Side-chain swaps in a nanobody designed against a Bifidobacterium RelE/ParE family toxin

A surface that mixes nonpolar side chains with charged ones poses a double problem: a binder must cover the former without stripping water from the latter and leaving them unpartnered. The site studied here, on a type II toxin-antitoxin system RelE/ParE family toxin from Bifidobacterium, was of this kind, and the binder was a 124-residue nanobody (VHH). All structures and outcomes below were computed, and none was measured.

Target sequence: MIEPSATDWFYMDIERLRRYKPMLAESVYDLLDNHLAEYGGVPVECDPHRLKIGNGCLSGYMECHVESDVLLIYRVVGSRVLVVRLCTHWELYMCRFDPYAWPDPSVEAAEKAAHHMTDERIEATLFEDA

Starting nanobody: QVQLVESGGGLVQPGGSLRLSCAASGFFVDLKGMNWVRQPPGKGLEWVSGISRDGSSKTYADSVEGRFTIIRDNDKKMVYLQMTSLKTEDTAVYYCAREVFKGGLPYIDLSGVEGQGTQVTVSS

Folding the sequences together gives this model.
């Protein structure tokens, strides 16, 4: 029997996503209800990866893609499933999360440019390949 | 799979008290607002009370305000309805139900109302 739970961080994240893109937040609830709570996994199309140990915040947790730049961070230990965060690649890389607003993509793009970061380098830093 | 199991109903006299329990499993209950709804004999469903995910906000139908209290314990995955000053019109099958979002708006998920619920009968 799966024992699902969520952090207060995740609740803040899903609420900020719901205010930004309510239909996408609904898709996240479908993923939680029909996959994580049901069998402790995610569909293959969500492209799950393990976060690298020691290379950013939340190292060692699982991530999967709800959308290209909407990441679900979670952990499965036995029958226990914990959802921890819902965020962008940039938020995860910087380990910096606004509690109220989902990031504006144009603001993030400007920050990435100012830090001389590409999406490819961000992903290489964050994810184990296999 | 979502499971909501109600208990604690029974036969009481007017003015009596009961405490209903709802055991929740198979979903992230700590992300969800929770509600009590009831079905009086021969009538449709009516909403009774709701509670936010962390218990910080509680709401009640006008007909029960001041008499009923909704409570949740997220560690035990339980929701309760403490009923006092019961009246014959409170006679119903009581169900707990979770909040869901559809089209970005909150709704009460009534799919579980096909279960047994818990019968409350207030009769002299």
């Amino acid at each position: 029997m799966i024992e699902p739970s969520a952090t207060d961080w995740f609740y803040m994240d899903i609420e900020r996503l719901r205010r930004y893109k309510p239909m996408l937040a609904e898709s996240v609830y479908d993923l939680l209800d029909n996959h994580l709570a049901e069998y402790g996994g995610v569909p293959v199309e969500c492209d799950p990866h393990r976060l690298k140990i020691g290379n950013g915040c939340l190292s060692g947790y699982m991530e999967c893609h709800v959308e290209s730049d909407v990441l679900l961070i979670y952990r499965v230990v036995g029958s226990r499933v914990l959802v921890v965060r819902l965020c962008t690649h940039w938020e995860l890389y910087m380990c910096r999360f606004d509690p109220y607003a989902w990031p504006d993509p144009s603001v993030e793009a400007a920050e990435k440019a100012a830090h001389h970061m590409t999406d490819e380098r961000i992903e290489a830093t964050l994810f184990e390949d296999a | 799979q979502v499971q909501l199991v109600e208990s604690g109903g029974g036969l009481v006299q007017p003015g009596g008290s009961l405490r209903l329990s709802c055991a929740a499993s198979g979903f992230f209950v700590d992300l969800k607002g929770m509600n009590w709804v009831r079905q009086p004999p021969g009538k449709g469903l009516e909403w009774v009370s709701g509670i936010s995910r962390d218990g910080s906000s509680k709401t009640y139908a006008d007909s029960v305000e001041g008499r009923f209290t909704i409570i949740r314990d997220n560690d035990k995955k339980m929701v309760y309805l403490q009923m006092t000053s019961l009246k014959t019109e409170d006679t119903a099958v009581y169900y707990c139900a979770r909040e869901v979002f559809k089209g970005g708006l909150p709704y009460i998920d009534l799919s579980g109302v096909e279960g047994q619920g818990t019968q409350v009968t207030v009769s002299s």

Numbering runs sequentially along each chain and follows no antibody scheme. In the starting model, binder Phe28 lay in a largely nonpolar patch formed by the target's strand residues Pro4, Ser5 and Val83 and helical residues Leu32, Leu36 and Ala37. Binder Leu31 rested against target Ala6, Phe10 and Tyr11, and binder Phe101 against target Arg18 and Tyr29. The nanobody's Arg53 and Arg98 formed salt bridges with target Asp8 and Asp33, respectively, while its backbone at Gln1 and Gly103 hydrogen-bonded to target Glu38 and Glu26. Each mutant was built on, and compared with, the best design so far, called the incumbent.

1. D30E made predicted binding about the same. Binder Asp30, in the first antigen-binding loop (CDR1), had touched target Ser5 and hydrogen-bonded to the backbone of target Ala6. The longer glutamate kept both interactions and also leaned on Ala6. Nearby, target Tyr29 gained contact with binder Leu31 but lost it with binder Lys32 and Phe101. With charge and hydrogen bond preserved, the extra length apparently mattered little, and the starting design remained the incumbent.

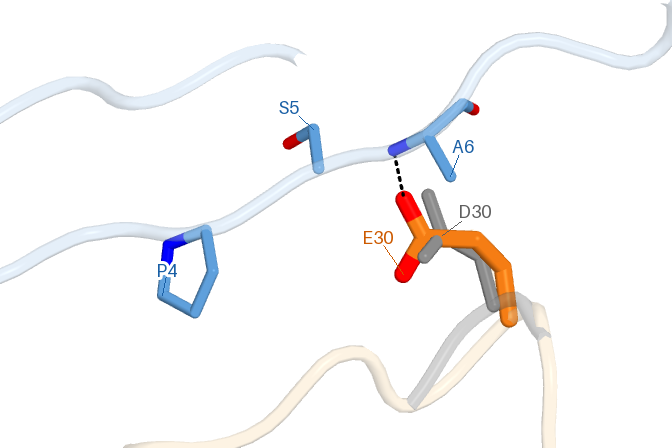
D30E beside target Pro4, Ser5 and Ala6, with the old side chain in gray, the new one in orange and target residues in blue. The close-ups each come from a single predicted structure, whose polar contacts are dashed; the text goes by what most predictions agree on, which may be fewer bonds.

2. G26L in the binder: likely a far poorer binder than the incumbent. Binder Gly26, at the start of CDR1, had only grazed target Pro4 and Ala37, and the mutant could not be placed on the target with confidence. Glycine allows backbone shapes and close approaches that leucine does not, so the swap may have distorted the loop carrying Phe28. Gly26 was retained.

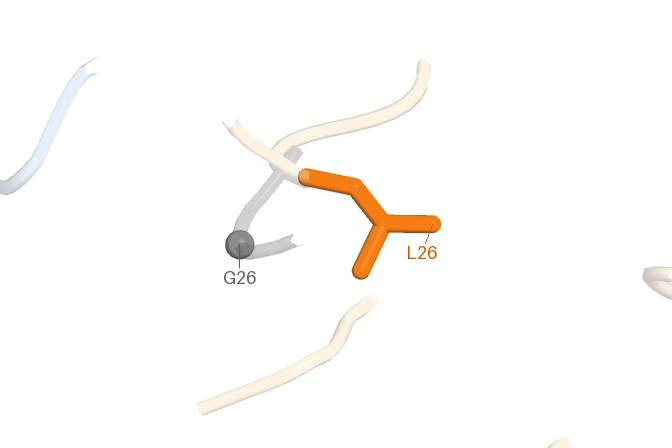
G26L laid onto the earlier design's pose, with no target residue near enough to be drawn.

3. Consider K32Y, which improved predicted binding. Like the lysine before it, binder Tyr32 in CDR1 lay against Tyr29 on a target helix. Binder Leu31 now reached that tyrosine too, and the backbone of binder Gly104 gained a hydrogen bond to target Glu26, although binder Phe101 lost touch with Tyr29. An aromatic ring plausibly offered the target tyrosine a broader, more rigid partner than a flexible charged chain. This mutant became the incumbent.

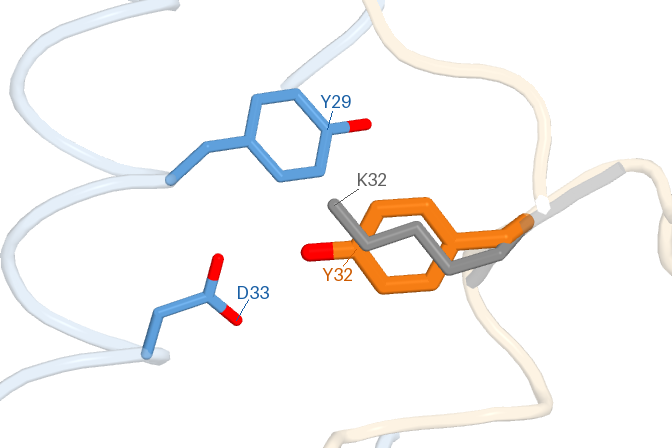
K32Y with target Tyr29 and Asp33.

4. F27I made modelled binding weaker. Binder Phe27 had brushed target Pro4, Asp33 and Ala37, whereas isoleucine brushed only Pro4, and the hydrogen bond from the binder's Gln1 backbone to target Glu38 disappeared. Because its direct contacts were so light, the phenyl ring may have served mainly to support the shape of CDR1. The swap was dropped.

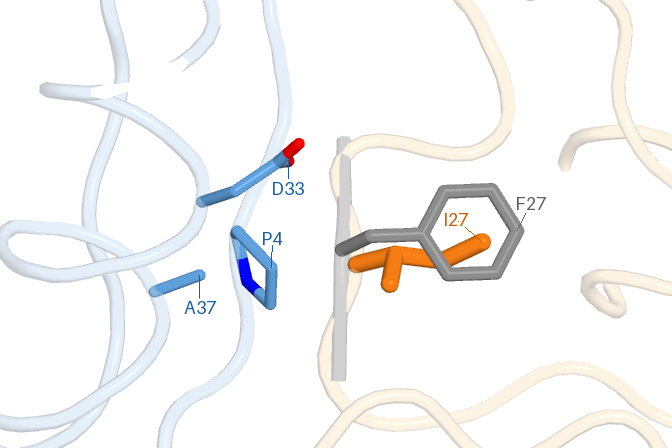
F27I with target Pro4, Asp33 and Ala37.

5. R53D in the binder: predicted to bind far more poorly than the incumbent. Binder Arg53, in CDR2, had paired with target Asp8 and lain against target Tyr11. No reliable pose emerged with aspartate. The likely reason was that a short acidic side chain now faced the acidic Asp8, turning attraction into repulsion. The incumbent stood.

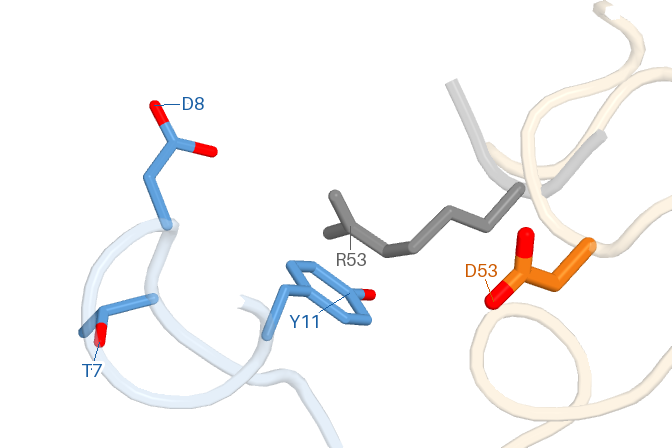
R53D with target Thr7, Asp8 and Tyr11.

6. Consider F101E, which greatly worsened computed binding. In the incumbent, binder Phe101 in CDR3 rested on target Arg18. Glutamate could in principle have paired with that arginine, but the modelling gave no trustworthy complex. Losing the ring's flat surface and bringing a negative charge near target Glu26 may both have contributed. Phe101 was kept.

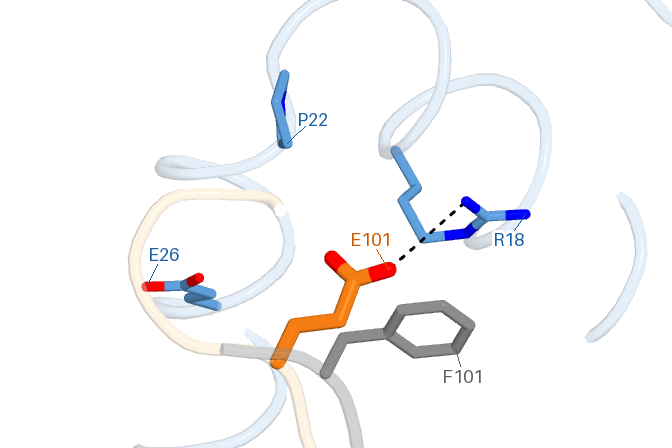
F101E with target Arg18, Pro22 and Glu26.

7. F27V made predicted binding weaker. Like isoleucine, valine kept only a glancing contact with target Pro4 and fell short of target Asp33 and Ala37. This time the hydrogen bond at binder Gln1 survived, suggesting that the penalty common to both mutants came from replacing the ring with a smaller, branched side chain. The swap was not carried forward.

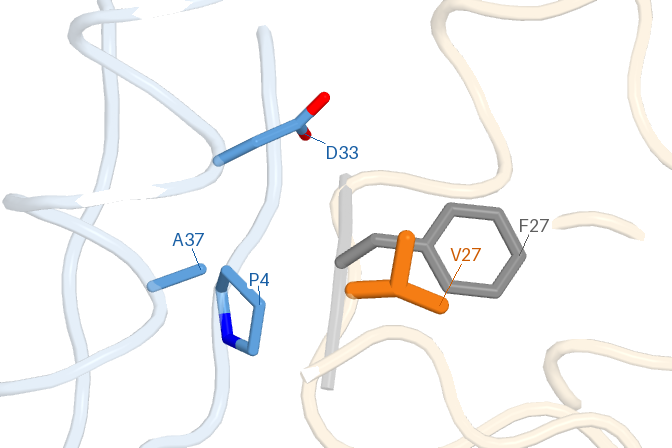
F27V with target Pro4, Asp33 and Ala37.

8. F27W in the binder: likely a much poorer binder than the incumbent. Where phenylalanine had sat lightly against target Pro4, Asp33 and Ala37, tryptophan left the nanobody without a dependable placement. Aromatic character alone was therefore insufficient. Since smaller and larger side chains had both fared worse, the position appeared to require the particular size and shape of phenylalanine, which stayed.

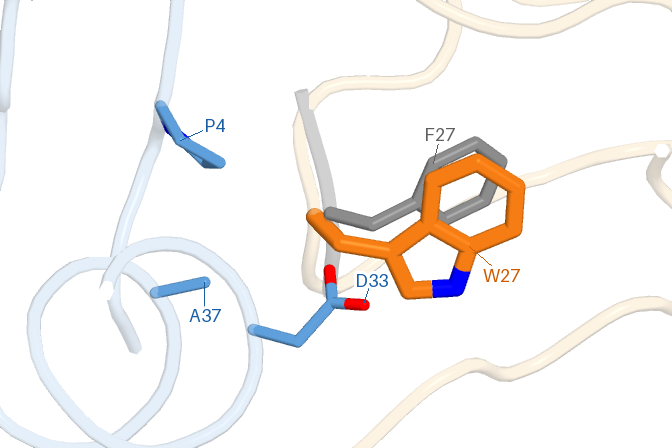
F27W with target Pro4, Asp33 and Ala37.

9. Consider Y32V+R53G, which sharply worsened predicted binding. The pair removed both the binder ring that met target Tyr29 and the arginine that engaged target Asp8 and Tyr11, and the resulting complex was too uncertain to interpret. Valine and glycine were probably too small to replace those contacts, but the loss could not be assigned to either swap alone. Neither was kept.

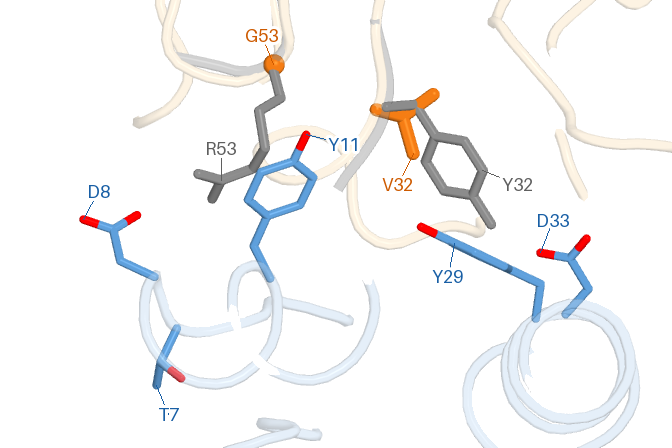
Y32V+R53G laid onto the earlier design's pose, with target Thr7, Asp8, Tyr11, Tyr29 and Asp33.

10. D30E+R53N made modelled binding stronger. Binder Glu30 reproduced the aspartate's contacts with target Ser5 and Ala6. Binder Asn53 gave up the salt bridge to target Asp8 but stayed against target Tyr11 and added a hydrogen bond to it. Binder Asp54 also came to rest on Tyr11, and binder Leu31 exchanged its packing against target Tyr29 for a backbone hydrogen bond. D30E alone had been neutral, which pointed to R53N as the source of the gain, although that test preceded K32Y. The salt bridge was evidently dispensable, and since asparagine and aspartate are similar in size, the earlier result with R53D probably reflected its charge. Both swaps entered the incumbent.

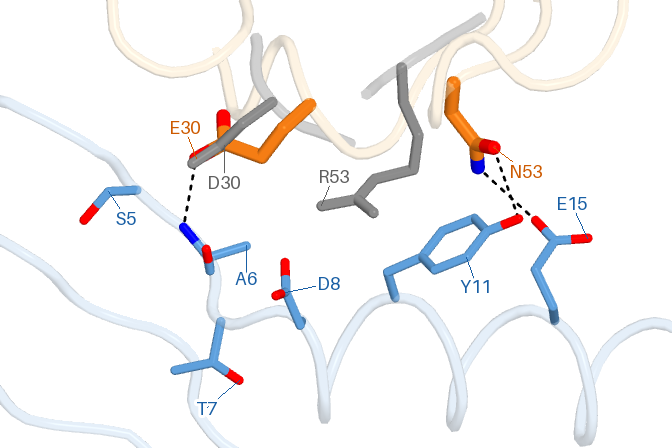
D30E+R53N with target Ser5, Ala6, Thr7, Asp8, Tyr11 and Glu15.

11. P106W in the binder: likely a better binder than the incumbent. Binder Pro106, in CDR3, had made no consistent contact with the target, whereas tryptophan reached target Arg18 and Tyr29. Binder Phe101 also gained contact with target Pro22 and Tyr29. The broad indole ring suits both arginine and aromatic neighbours, and the added packing seemed to outweigh what was lost: the backbone hydrogen bonds of binder Leu31 and Gly104, and the contact of binder Asp54 with target Tyr11. The swap was carried forward.

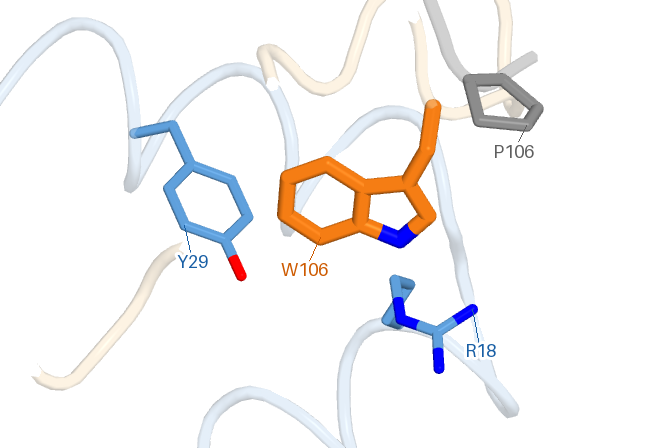
P106W with target Arg18 and Tyr29.

12. Consider E30N, which improved computed binding. Binder Asn30 kept the hydrogen bond to the backbone of target Ala6 but no longer leaned on target Ser5. Binder Phe28 gained contact with Ala6, while a hydrogen bond between binder Tyr32 and target Asp33 was lost. These contacts did not clearly explain the gain. One possibility was that a neutral amide cost less than either acidic side chain to hold against the backbone near target Asp8. This mutant became the incumbent.

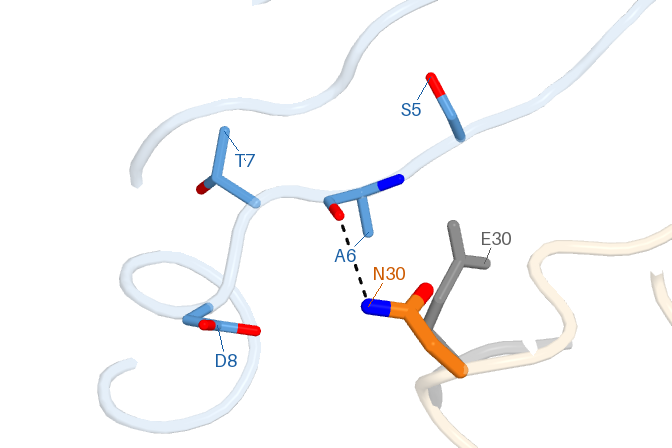
E30N with target Ser5, Ala6, Thr7 and Asp8.

13. Y32R made predicted binding weaker. Binder Arg32 formed a salt bridge with target Asp33 but abandoned the contact with target Tyr29. Tyrosine had now outperformed both lysine and arginine, suggesting that ring-to-ring packing was worth more here than a charge pair competing with water. Tyr32 was retained.

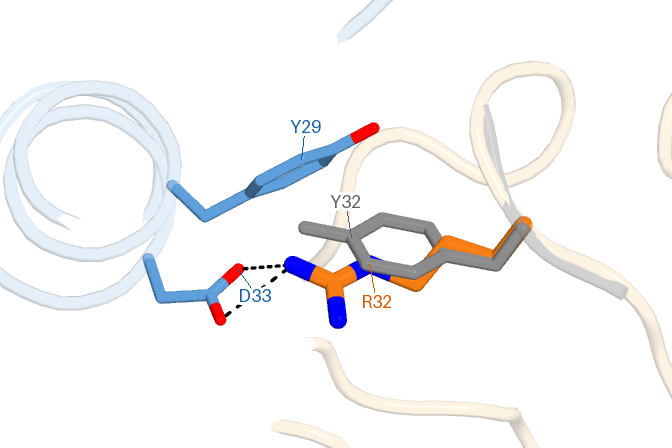
Y32R with target Tyr29 and Asp33.

14. F28Y in the binder: likely a poorer binder than the incumbent. Binder Tyr28 kept the phenylalanine's contacts with target Pro4, Ser5, Ala6, Leu32, Ala37 and Val83 and hydrogen-bonded to the backbone of target Val81, but it lost target Leu36. The new bond probably did not repay the cost of burying a hydroxyl and shifting the ring in this nonpolar patch. The swap was dropped.

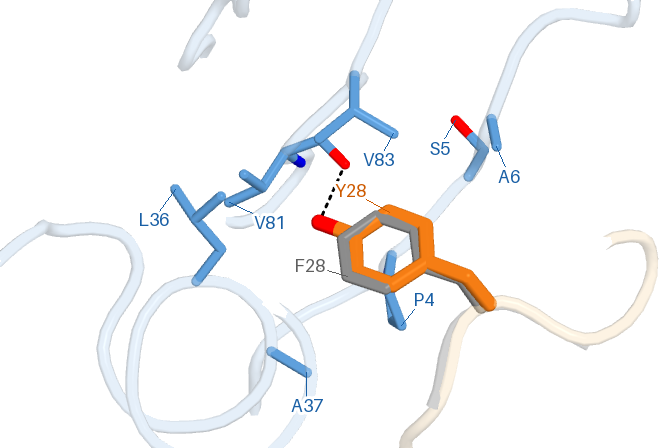
F28Y with target Pro4, Ser5, Ala6, Leu36, Ala37, Val81 and Val83.

15. Consider F101M+G104E, which worsened modelled binding. Binder Met101 held on to target Glu26 and Tyr29 but lost the ring's contacts with target Arg18 and Pro22. Binder Gly104 had only skimmed target Pro22 and Glu26. Its replacement lay against target Pro22 and Met23 and made a backbone hydrogen bond to Glu26, yet also set its negative charge beside that glutamate. Binder Trp106 parted from target Arg18, while binder Tyr32 regained its hydrogen bond to target Asp33. Uncovering Arg18, charge repulsion or both could have been responsible, as the swaps were not tested separately. Neither was kept.

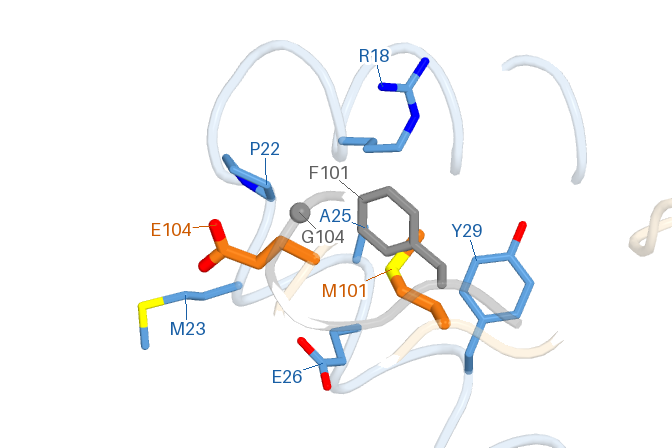
F101M+G104E with target Arg18, Pro22, Met23, Ala25, Glu26 and Tyr29.

The best design overall was mutant 12, which differed from the start by D30N+K32Y+R53N+P106W. It was predicted to bind far better than the starting nanobody, and its interface was modelled with confidence.

Final nanobody: QVQLVESGGGLVQPGGSLRLSCAASGFFVNLYGMNWVRQPPGKGLEWVSGISNDGSSKTYADSVEGRFTIIRDNDKKMVYLQMTSLKTEDTAVYYCAREVFKGGLWYIDLSGVEGQGTQVTVSS

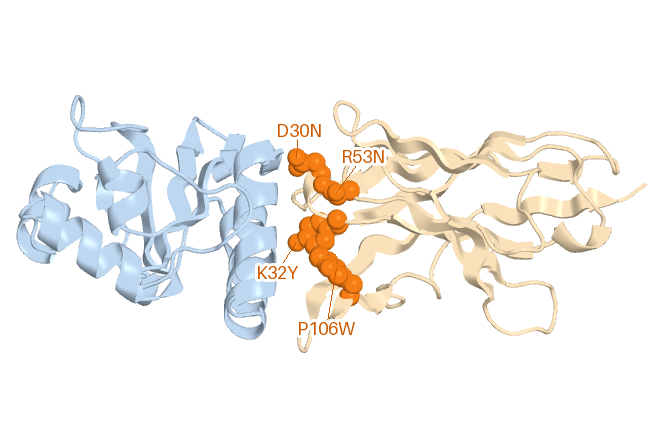
The whole final complex, with the target in pale blue, the binder in pale orange and the side chains that differ from the start as orange spheres.

Against this target, the predictions favored a binder built around aromatic packing. They favored phenylalanine at binder position 28 for the nonpolar patch around target Leu32, Leu36 and Val83, tyrosine at 32 against target Tyr29, and phenylalanine at 101 with tryptophan at 106 over target Arg18 and Tyr29. Near target Asp8 they favored neutral amides, with binder Asn30 bonding to the target's Ala6 backbone and binder Asn53 to its Tyr11. The final model also included binder Leu31 against target Ala6, Phe10 and Tyr11, the salt bridge from binder Arg98 to target Asp33, and contacts from binder Gln1 to target Glu38, Lys77 to target Pro4, and Lys102 and Gly103 to target Glu26, though none of these binder positions was varied. Binder Gly26 and Phe27 were best left alone despite their light contacts. The predictions disfavored acidic side chains at binder positions 53 and 101, and possibly 104, as well as trading close packing for a hydrogen bond at 28 or a salt bridge at 32.